Engineer: The binder covers a largely hydrophobic, mostly helical surface of a bacterial AMP-binding protein, edged by strands and loops.

Target sequence: KDTLQIRDIPNGTEELLNWVNTHVNDRMLNVPGNKSIISYFDEVVSRQGNHVALVMNDLTMTYETLHNYVDAIAHMLLSNGVGKGQPVALITERSFEMIAAMLATVKVGASYIPIDIDFPKKRQGAILEDAKVTAVMSYGVEIETTLTVIQLENAKGFVESKENEQYD

Starting binder, two helices in 65 residues: MEEEEEEEEEREAQEEAIQIMESILVNNLLYLLENNDLSGEMIENIKESAKQFLEIIEALFRPPS

Here is the predicted structure of the unmutated complex.
Amino acid sequence: KDTLQIRDIPNGTEELLNWVNTHVNDRMLNVPGNKSIISYFDEVVSRQGNHVALVMNDLTMTYETLHNYVDAIAHMLLSNGVGKGQPVALITERSFEMIAAMLATVKVGASYIPIDIDFPKKRQGAILEDAKVTAVMSYGVEIETTLTVIQLENAKGFVESKENEQYD
Amino acid sequence: MEEEEEEEEEREAQEEAIQIMESILVNNLLYLLENNDLSGEMIENIKESAKQFLEIIEALFRPPS
Repeated sequence: KDTLQIRDIPNGTEELLNWVNTHVNDRMLNVPGNKSIISYFDEVVSRQGNHVALVMNDLTMTYETLHNYVDAIAHMLLSNGVGKGQPVALITERSFEMIAAMLATVKVGASYIPIDIDFPKKRQGAILEDAKVTAVMSYGVEIETTLTVIQLENAKGFVESKENEQYD
Repeated sequence: MEEEEEEEEEREAQEEAIQIMESILVNNLLYLLENNDLSGEMIENIKESAKQFLEIIEALFRPPS
């Protein structure tokens, strides 16, 4: 078992690794060798684009539509200066946009700091201050912050506009 | 027969989506730990928030009939 990704990390880091090992079941994807989860996602889109990827109550989203949301949010991240090696905060209601944002963050080489939407606003604010991020992605929530807020609700308009324009 | 194959393909496609998302969540957490100097308080906040995210990911699987 390789633990190379977690070597001499501070004490709190070991606690988080133990939590991951305890709570993440064996469904985790074993992507060989190259951290190409986003490459694997792109390959799945190419062969299963019209298949349903996500389900929430009566709503569904295909792999192709999810991919379009990922590209839109990746563009929004880059346009706001979030790219390789940079953290961005993510506070969101349950949504397909949440899923797309997680993928988009990896796509641009960034990382996201998850913030539970149910935390008190004061606690959310303290996390934002400590996270040293320049932007926060949000869906379905108002955030009191001086940081740049990337509203994931805007991704839908981007996806719809691009689908109409690019399919010529 | 064609309908049964389509249902199986849809189930497999959704199961793949869940696996991708759980892997993204775990890999992102490991990356944060390796590439940021995080306080113990911040690690606890991230852990608690990641639990909520994981619950959301698992709920995006098709509900049992």

Analyst: All the structures and outcomes we discuss are computed predictions of the interface, not measurements. Each candidate is compared with the reference, the best binder so far.

Engineer: In the binder's first helix, Leu33 rests against target Thr13 and Leu16. What does p.Leu33His do?

Analyst: Predicted binding is weaker. Histidine finds no lasting partner, probably because its polar ring suits that patch less well than leucine does.

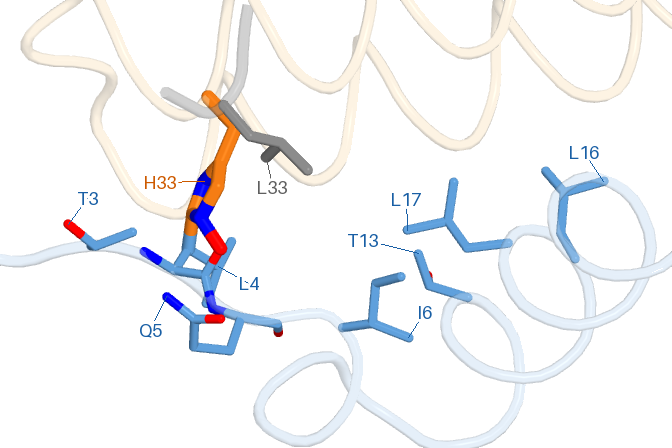
The p.Leu33His site near target Thr13, Leu16 and Leu17, with the old side chain gray, the new one orange and target residues blue. Throughout, dashed lines are the polar contacts of just the one model drawn; some don't hold up in repeat predictions, and the text doesn't count them.

Engineer: And p.Phe53Pro? That second-helix ring sits among target Leu90, Met98, Tyr112 and Pro114.

Analyst: The modelled interaction gets much weaker. Proline keeps none of those contacts, and some along the first helix go too. It likely both empties a hydrophobic pocket and disturbs the helix, since it has no backbone NH to donate a hydrogen bond.

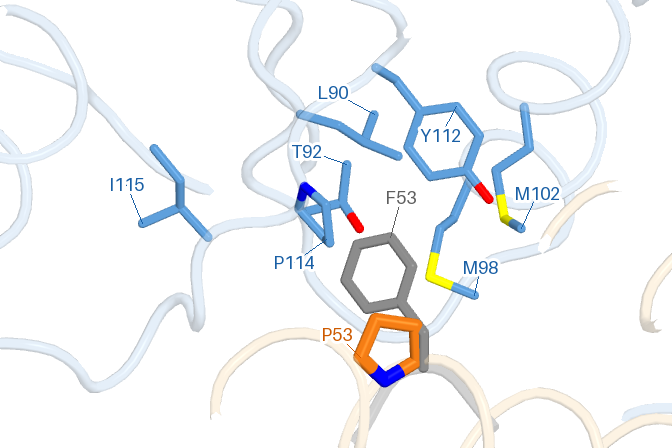
The p.Phe53Pro site with target Leu90, Met98, Tyr112 and Pro114.

Engineer: Early in the first helix, Glu10 touches target His51 and Val52, hydrogen bonding to the valine's backbone. What about p.Glu10Gln?

Analyst: Predicted binding is stronger, and this becomes the reference. Gln10 hydrogen bonds to His51 instead. A neutral amide that can both donate and accept may suit that spot, though contacts also shift elsewhere.

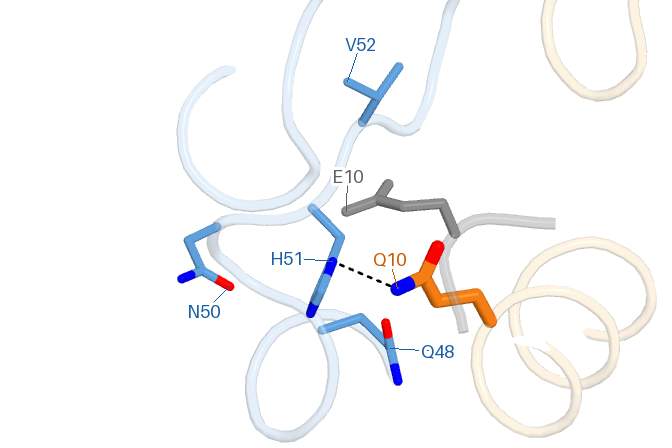
The p.Glu10Gln site with target His51 and Val52.

Engineer: Binder Tyr31 leans on target Ser111. How does p.Tyr31Val fare?

Analyst: The modelled interaction is about the same. Valine hardly reaches Ser111, so the ring's contact seems to count for little.

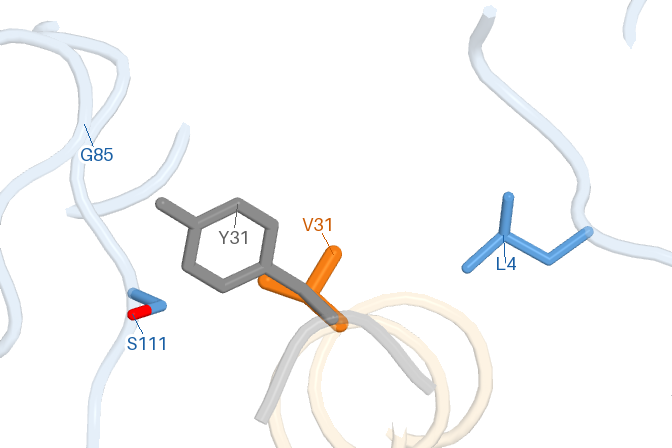
The p.Tyr31Val site with target Gly85 and Ser111.

Engineer: Suppose p.Gln10Glu comes with p.Phe61Asn. Gln10 bonds to target His51, while Phe61, toward the binder's end, meets target Ala53, Leu54 and Ile99.

Analyst: Predicted binding holds level. Glu10 returns to the Val52 backbone, and Asn61 hydrogen bonds to the backbone of target Ala53 and Val55. Those strand bonds might offset the loss of the ring and the glutamine, but the effects can't be separated.

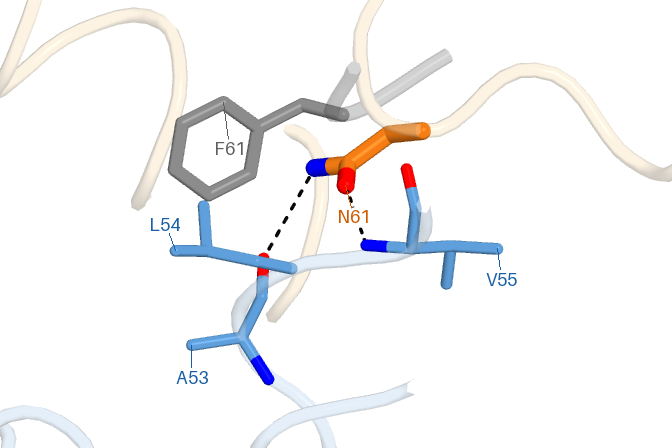
The p.Phe61Asn site by target Ala53, Leu54 and Val55, with the old binder laid onto the new pose.

Engineer: What about p.Gln14Asn with p.Ile20Ser in the first helix? Gln14 grazes target Tyr63, and Ile20 nestles against target Ile37, Tyr40 and Phe41.

Analyst: Together they make predicted binding far weaker. Asn14 gains a hydrogen bond to Tyr63, but Ser20 scarcely reaches the three hydrophobic partners. Lost packing is a plausible cause, though the pair doesn't isolate it.

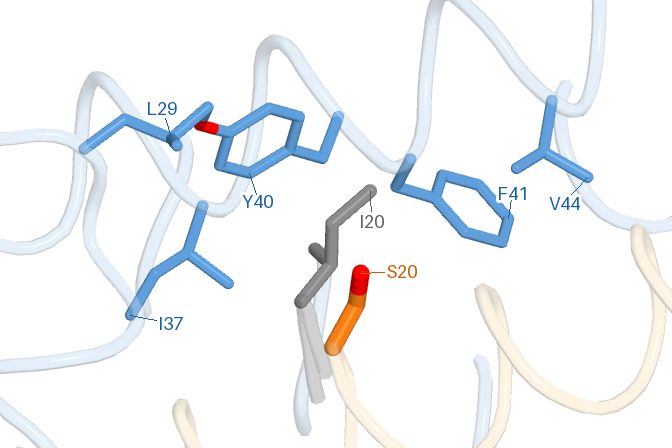
The p.Ile20Ser site with target Ile37, Tyr40 and Phe41.

Engineer: Binder Glu15 has no regular partner on the target. Does p.Glu15Asp matter?

Analyst: It leaves the modelled interaction essentially unchanged. Aspartate keeps the charge and likewise finds no partner.

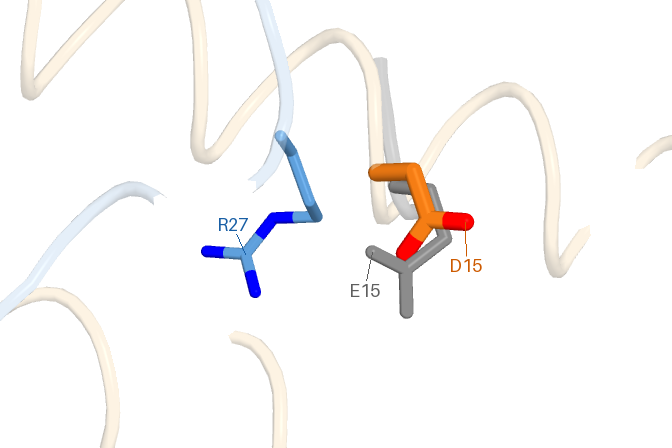
The p.Glu15Asp site with target Arg27.

Engineer: Binder Asn27 only brushes target Met28 and Ile37. And p.Asn27Trp?

Analyst: There is no real change in predicted binding. Tryptophan settles against Met28, but binder Leu33 loses touch with target Leu17, so the gain may be offset.

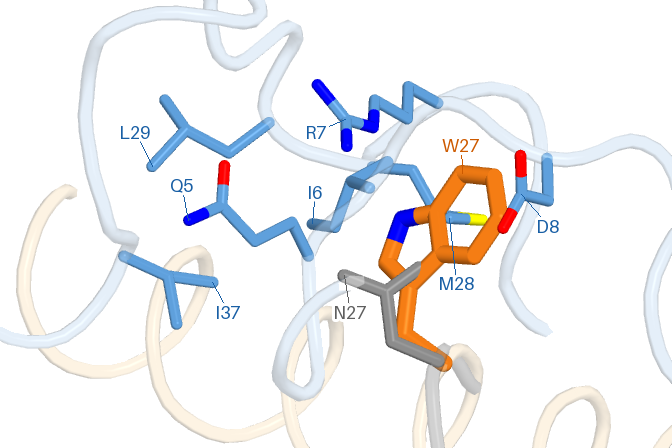
The p.Asn27Trp site with target Met28 and Ile37.

Engineer: Take p.Leu25Ile with p.Phe61Leu. Leu25 lightly touches target Met102 and Tyr112, and Phe61 lies against Ala53, Leu54 and Ile99.

Analyst: The modelled interaction gets much weaker. Ile25 sits closer against Met102, but Leu61 loses Ile99 and only skims the other two. Leucine may supply neither the ring's reach nor asparagine's hydrogen bonds, although either replacement could be responsible.

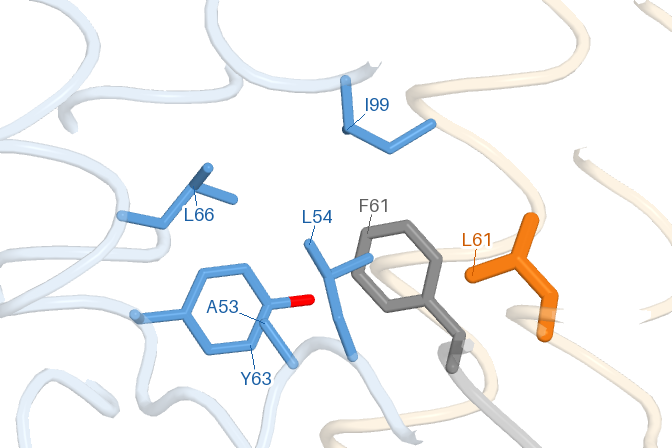
The p.Phe61Leu site with target Ala53, Leu54 and Ile99.

Engineer: What if p.Phe61Leu comes with p.Leu60Met instead? Binder Leu60 contacts target Met56, Phe96 and Ile99, and shares a backbone hydrogen bond with Val55.

Analyst: Predicted binding is weaker. Met60 keeps that bond and Ile99, but swaps its other partners for target Arg94 and Ser95, while Leu61 retains only Leu54. Both Leu61 candidates lose ground, which casts suspicion on it without isolating it.

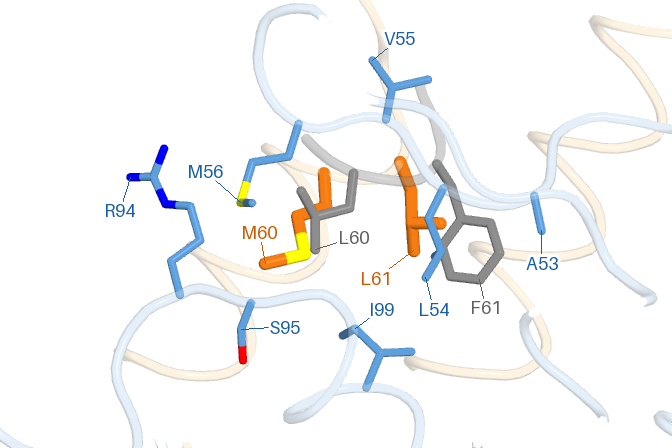
The p.Leu60Met and p.Phe61Leu sites with target Leu54, Val55, Met56, Arg94 and Ile99.

Engineer: In the second helix, Asn45 hydrogen bonds to the backbone of target Pro114 and Asp116, and touches Phe119 and Ile127. What comes of p.Asn45Asp?

Analyst: The modelled interaction stays much as it was. Aspartate keeps the packing and exchanges those bonds for a salt bridge with target Arg123, apparently an even trade.

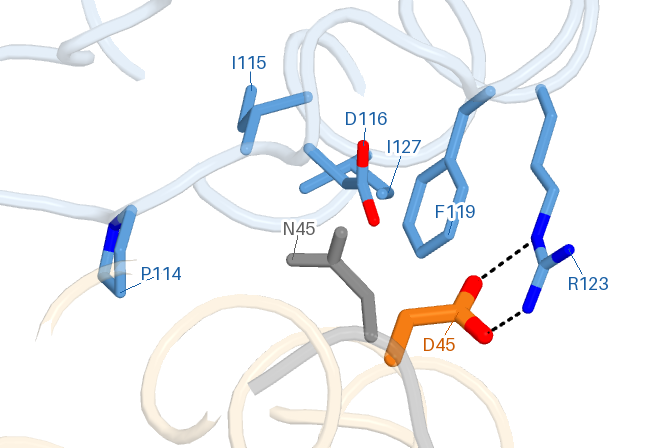
The p.Asn45Asp site with target Pro114, Asp116, Phe119, Arg123 and Ile127.

Engineer: Consider p.Glu16Arg with p.Met42Thr. Glu16 touches target Val44 and forms a salt bridge with Arg47. Met42, early in the second helix, lies across target Ile113, Ile127, Asp130 and Ala131.

Analyst: Predicted binding is stronger, so both join Gln10 in the reference. Arg16 keeps Val44 but loses the salt bridge. Thr42 hydrogen bonds to Asp130, which also gains a bond to the backbone of binder Ser39. That polar network may outweigh the losses, but neither replacement can take the credit alone.

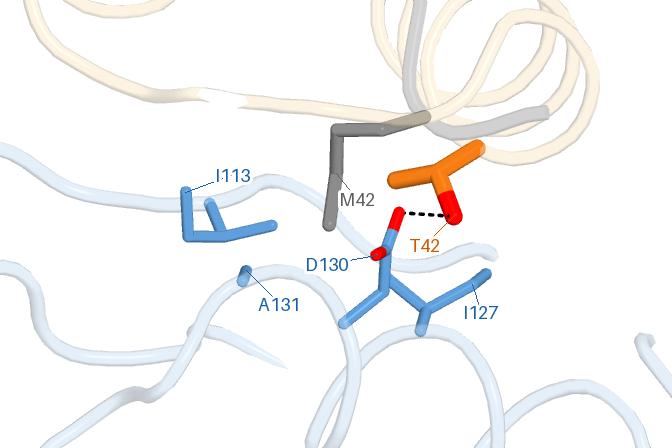
The p.Met42Thr site with target Ile113, Ile127, Asp130 and Ala131.

Engineer: Binder Ala17 just reaches target Tyr63. What happens with p.Ala17Met?

Analyst: Predicted binding hardly moves. Methionine extends to target Phe41, Val44 and Tyr63, and the contacts don't explain why that brings no benefit.

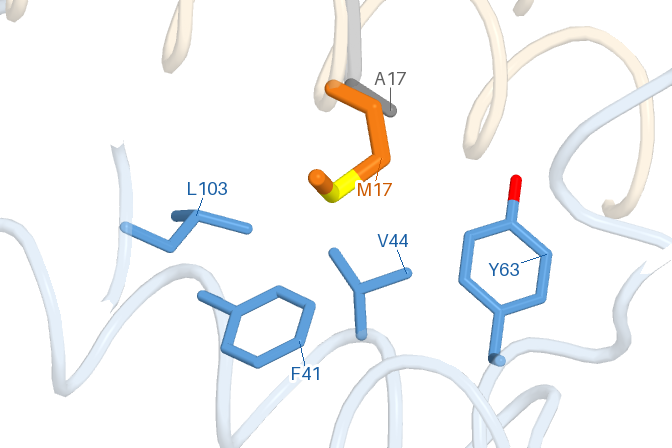
The p.Ala17Met site with target Phe41, Val44 and Tyr63.

Engineer: And p.Ile46Leu, where the second helix meets target Ile113 and Pro114?

Analyst: The modelled interaction is comparable. Leucine keeps only Pro114, suggesting that the Ile113 contact is dispensable here.

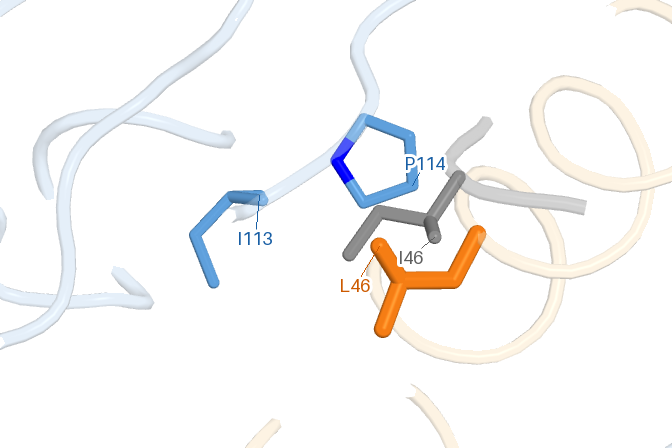
The p.Ile46Leu site with target Ile113 and Pro114.

Engineer: How about p.Met21Leu with p.Ala50Leu? Met21, in the first helix, reaches target Ile99, Met102 and Leu103. Ala50, in the second, grazes target Pro114.

Analyst: With this pair the modelled interaction gets weaker. Leu50 rests on Pro114, but Leu21 retains only Ile99. Methionine's longer, flexible chain may fit that hydrophobic surface better, though added bulk at position 50 could also be the cause.

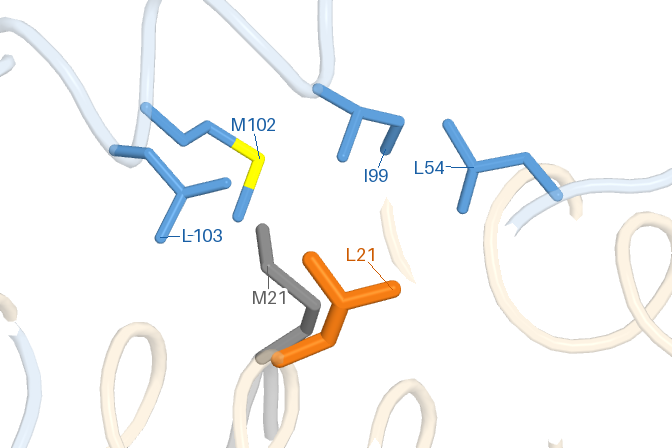
The p.Met21Leu site with target Ile99, Met102 and Leu103.

Engineer: Binder Ile20 still sits against target Ile37, Tyr40 and Phe41. What does p.Ile20Gly do alone?

Analyst: Predicted binding is weaker. Glycine keeps just a faint contact with Ile37, and it can also loosen a helix. Taken with the serine candidate, this suggests that the patch needs hydrophobic bulk.

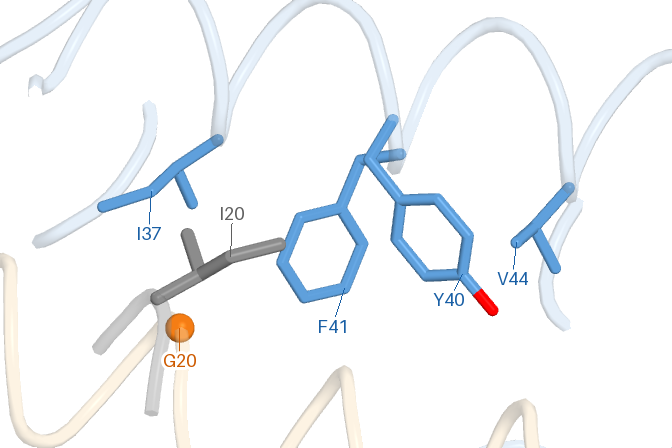
The p.Ile20Gly site with target Ile37, Tyr40 and Phe41.

Engineer: Back at binder Ile46, against target Ile113 and Pro114, what about p.Ile46Val?

Analyst: It makes little difference to predicted binding. Like leucine, valine holds on to Pro114 only, and that appears to suffice.

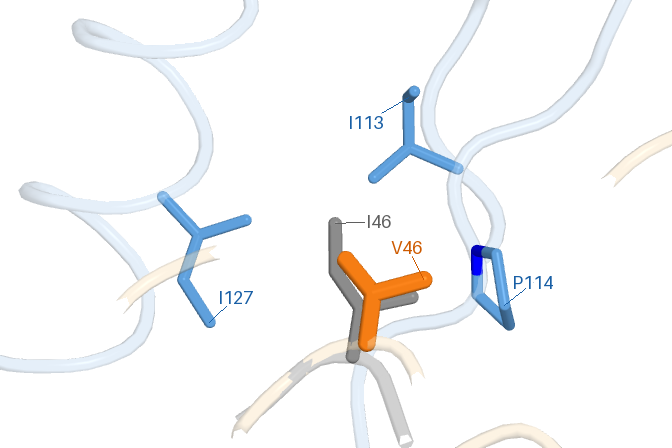
The p.Ile46Val site with target Ile113 and Pro114.

Engineer: Take p.Glu48Met with p.Lys51Asn in the second helix. Glu48 touches target Phe119 and sits near the like-charged Asp116, while Lys51 has no consistent partner.

Analyst: The modelled interaction remains about level. Met48 keeps Phe119 without the charge, and Asn51 touches target Ile6 and hydrogen bonds to its backbone. Both look helpful, so the contacts leave this outcome unexplained.

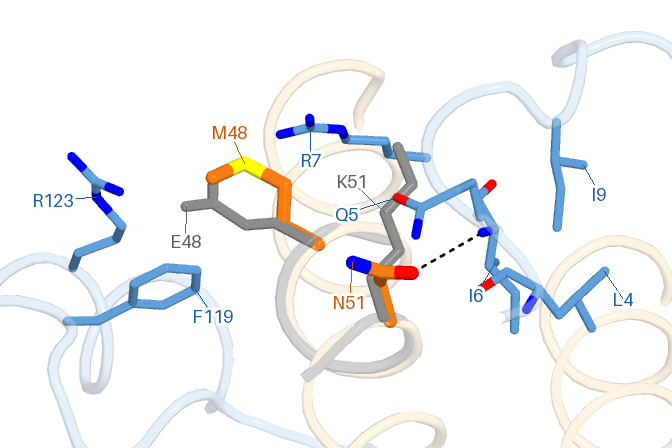
The p.Glu48Met and p.Lys51Asn sites with target Ile6, Phe119 and Arg123.

Engineer: And p.Leu38Tyr with p.Pro64Met? Leu38, in the loop between the helices, touches target Ala131. Pro64, in the tail, makes no lasting contact.

Analyst: Predicted binding is much the same. Tyr38 keeps Ala131 and Met64 reaches target Val55, contacts that are probably too peripheral to matter.

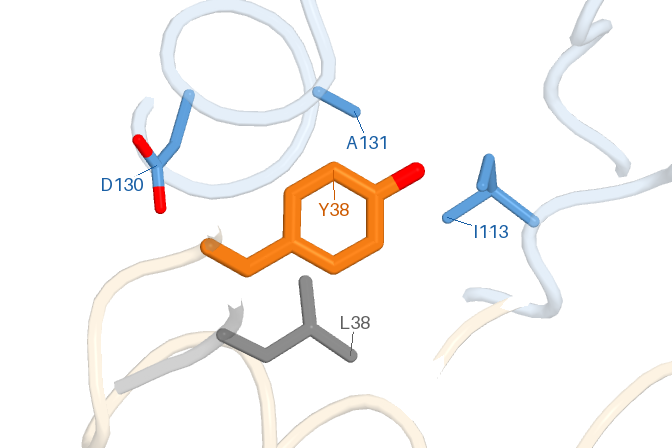
The p.Leu38Tyr site with target Asp130 and Ala131.

Engineer: Which binder comes out best overall?

Analyst: The one carrying p.Glu10Gln, p.Glu16Arg and p.Met42Thr. Its predicted binding is far stronger than the starting binder's, and its interface is modelled with confidence.

Final sequence: MEEEEEEEEQREAQERAIQIMESILVNNLLYLLENNDLSGETIENIKESAKQFLEIIEALFRPPS

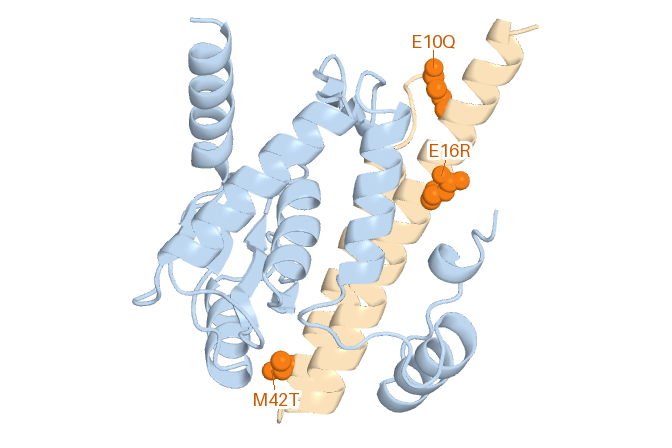
The whole final complex, with the target pale blue, the binder pale orange and side chains that differ from the start as orange spheres.

Engineer: So what does this target want from a binder?

Analyst: The predictions favor large hydrophobic side chains at the center: binder Phe53 against target Leu90, Met98 and Pro114, and binder Ile20 against target Ile37, Tyr40 and Phe41. They also favor keeping Leu33 over histidine. Binder Met21, Leu60 and Phe61, gathered around target Ile99, look worth keeping too, although that evidence comes from paired replacements.

Toward the edges, they favor neutral hydrogen bonding from binder Gln10 to target His51 and from binder Thr42 to target Asp130, the latter seen only together with Arg16. Binder position 46 accepts isoleucine, leucine or valine, and positions 15, 17, 27, 31 and 45 tolerate the replacements tried. The things to avoid are proline at 53, tiny or polar residues at 20 and probably leucine at 61. Extra contacts alone, as with Met17 or Trp27, need not make predicted binding stronger.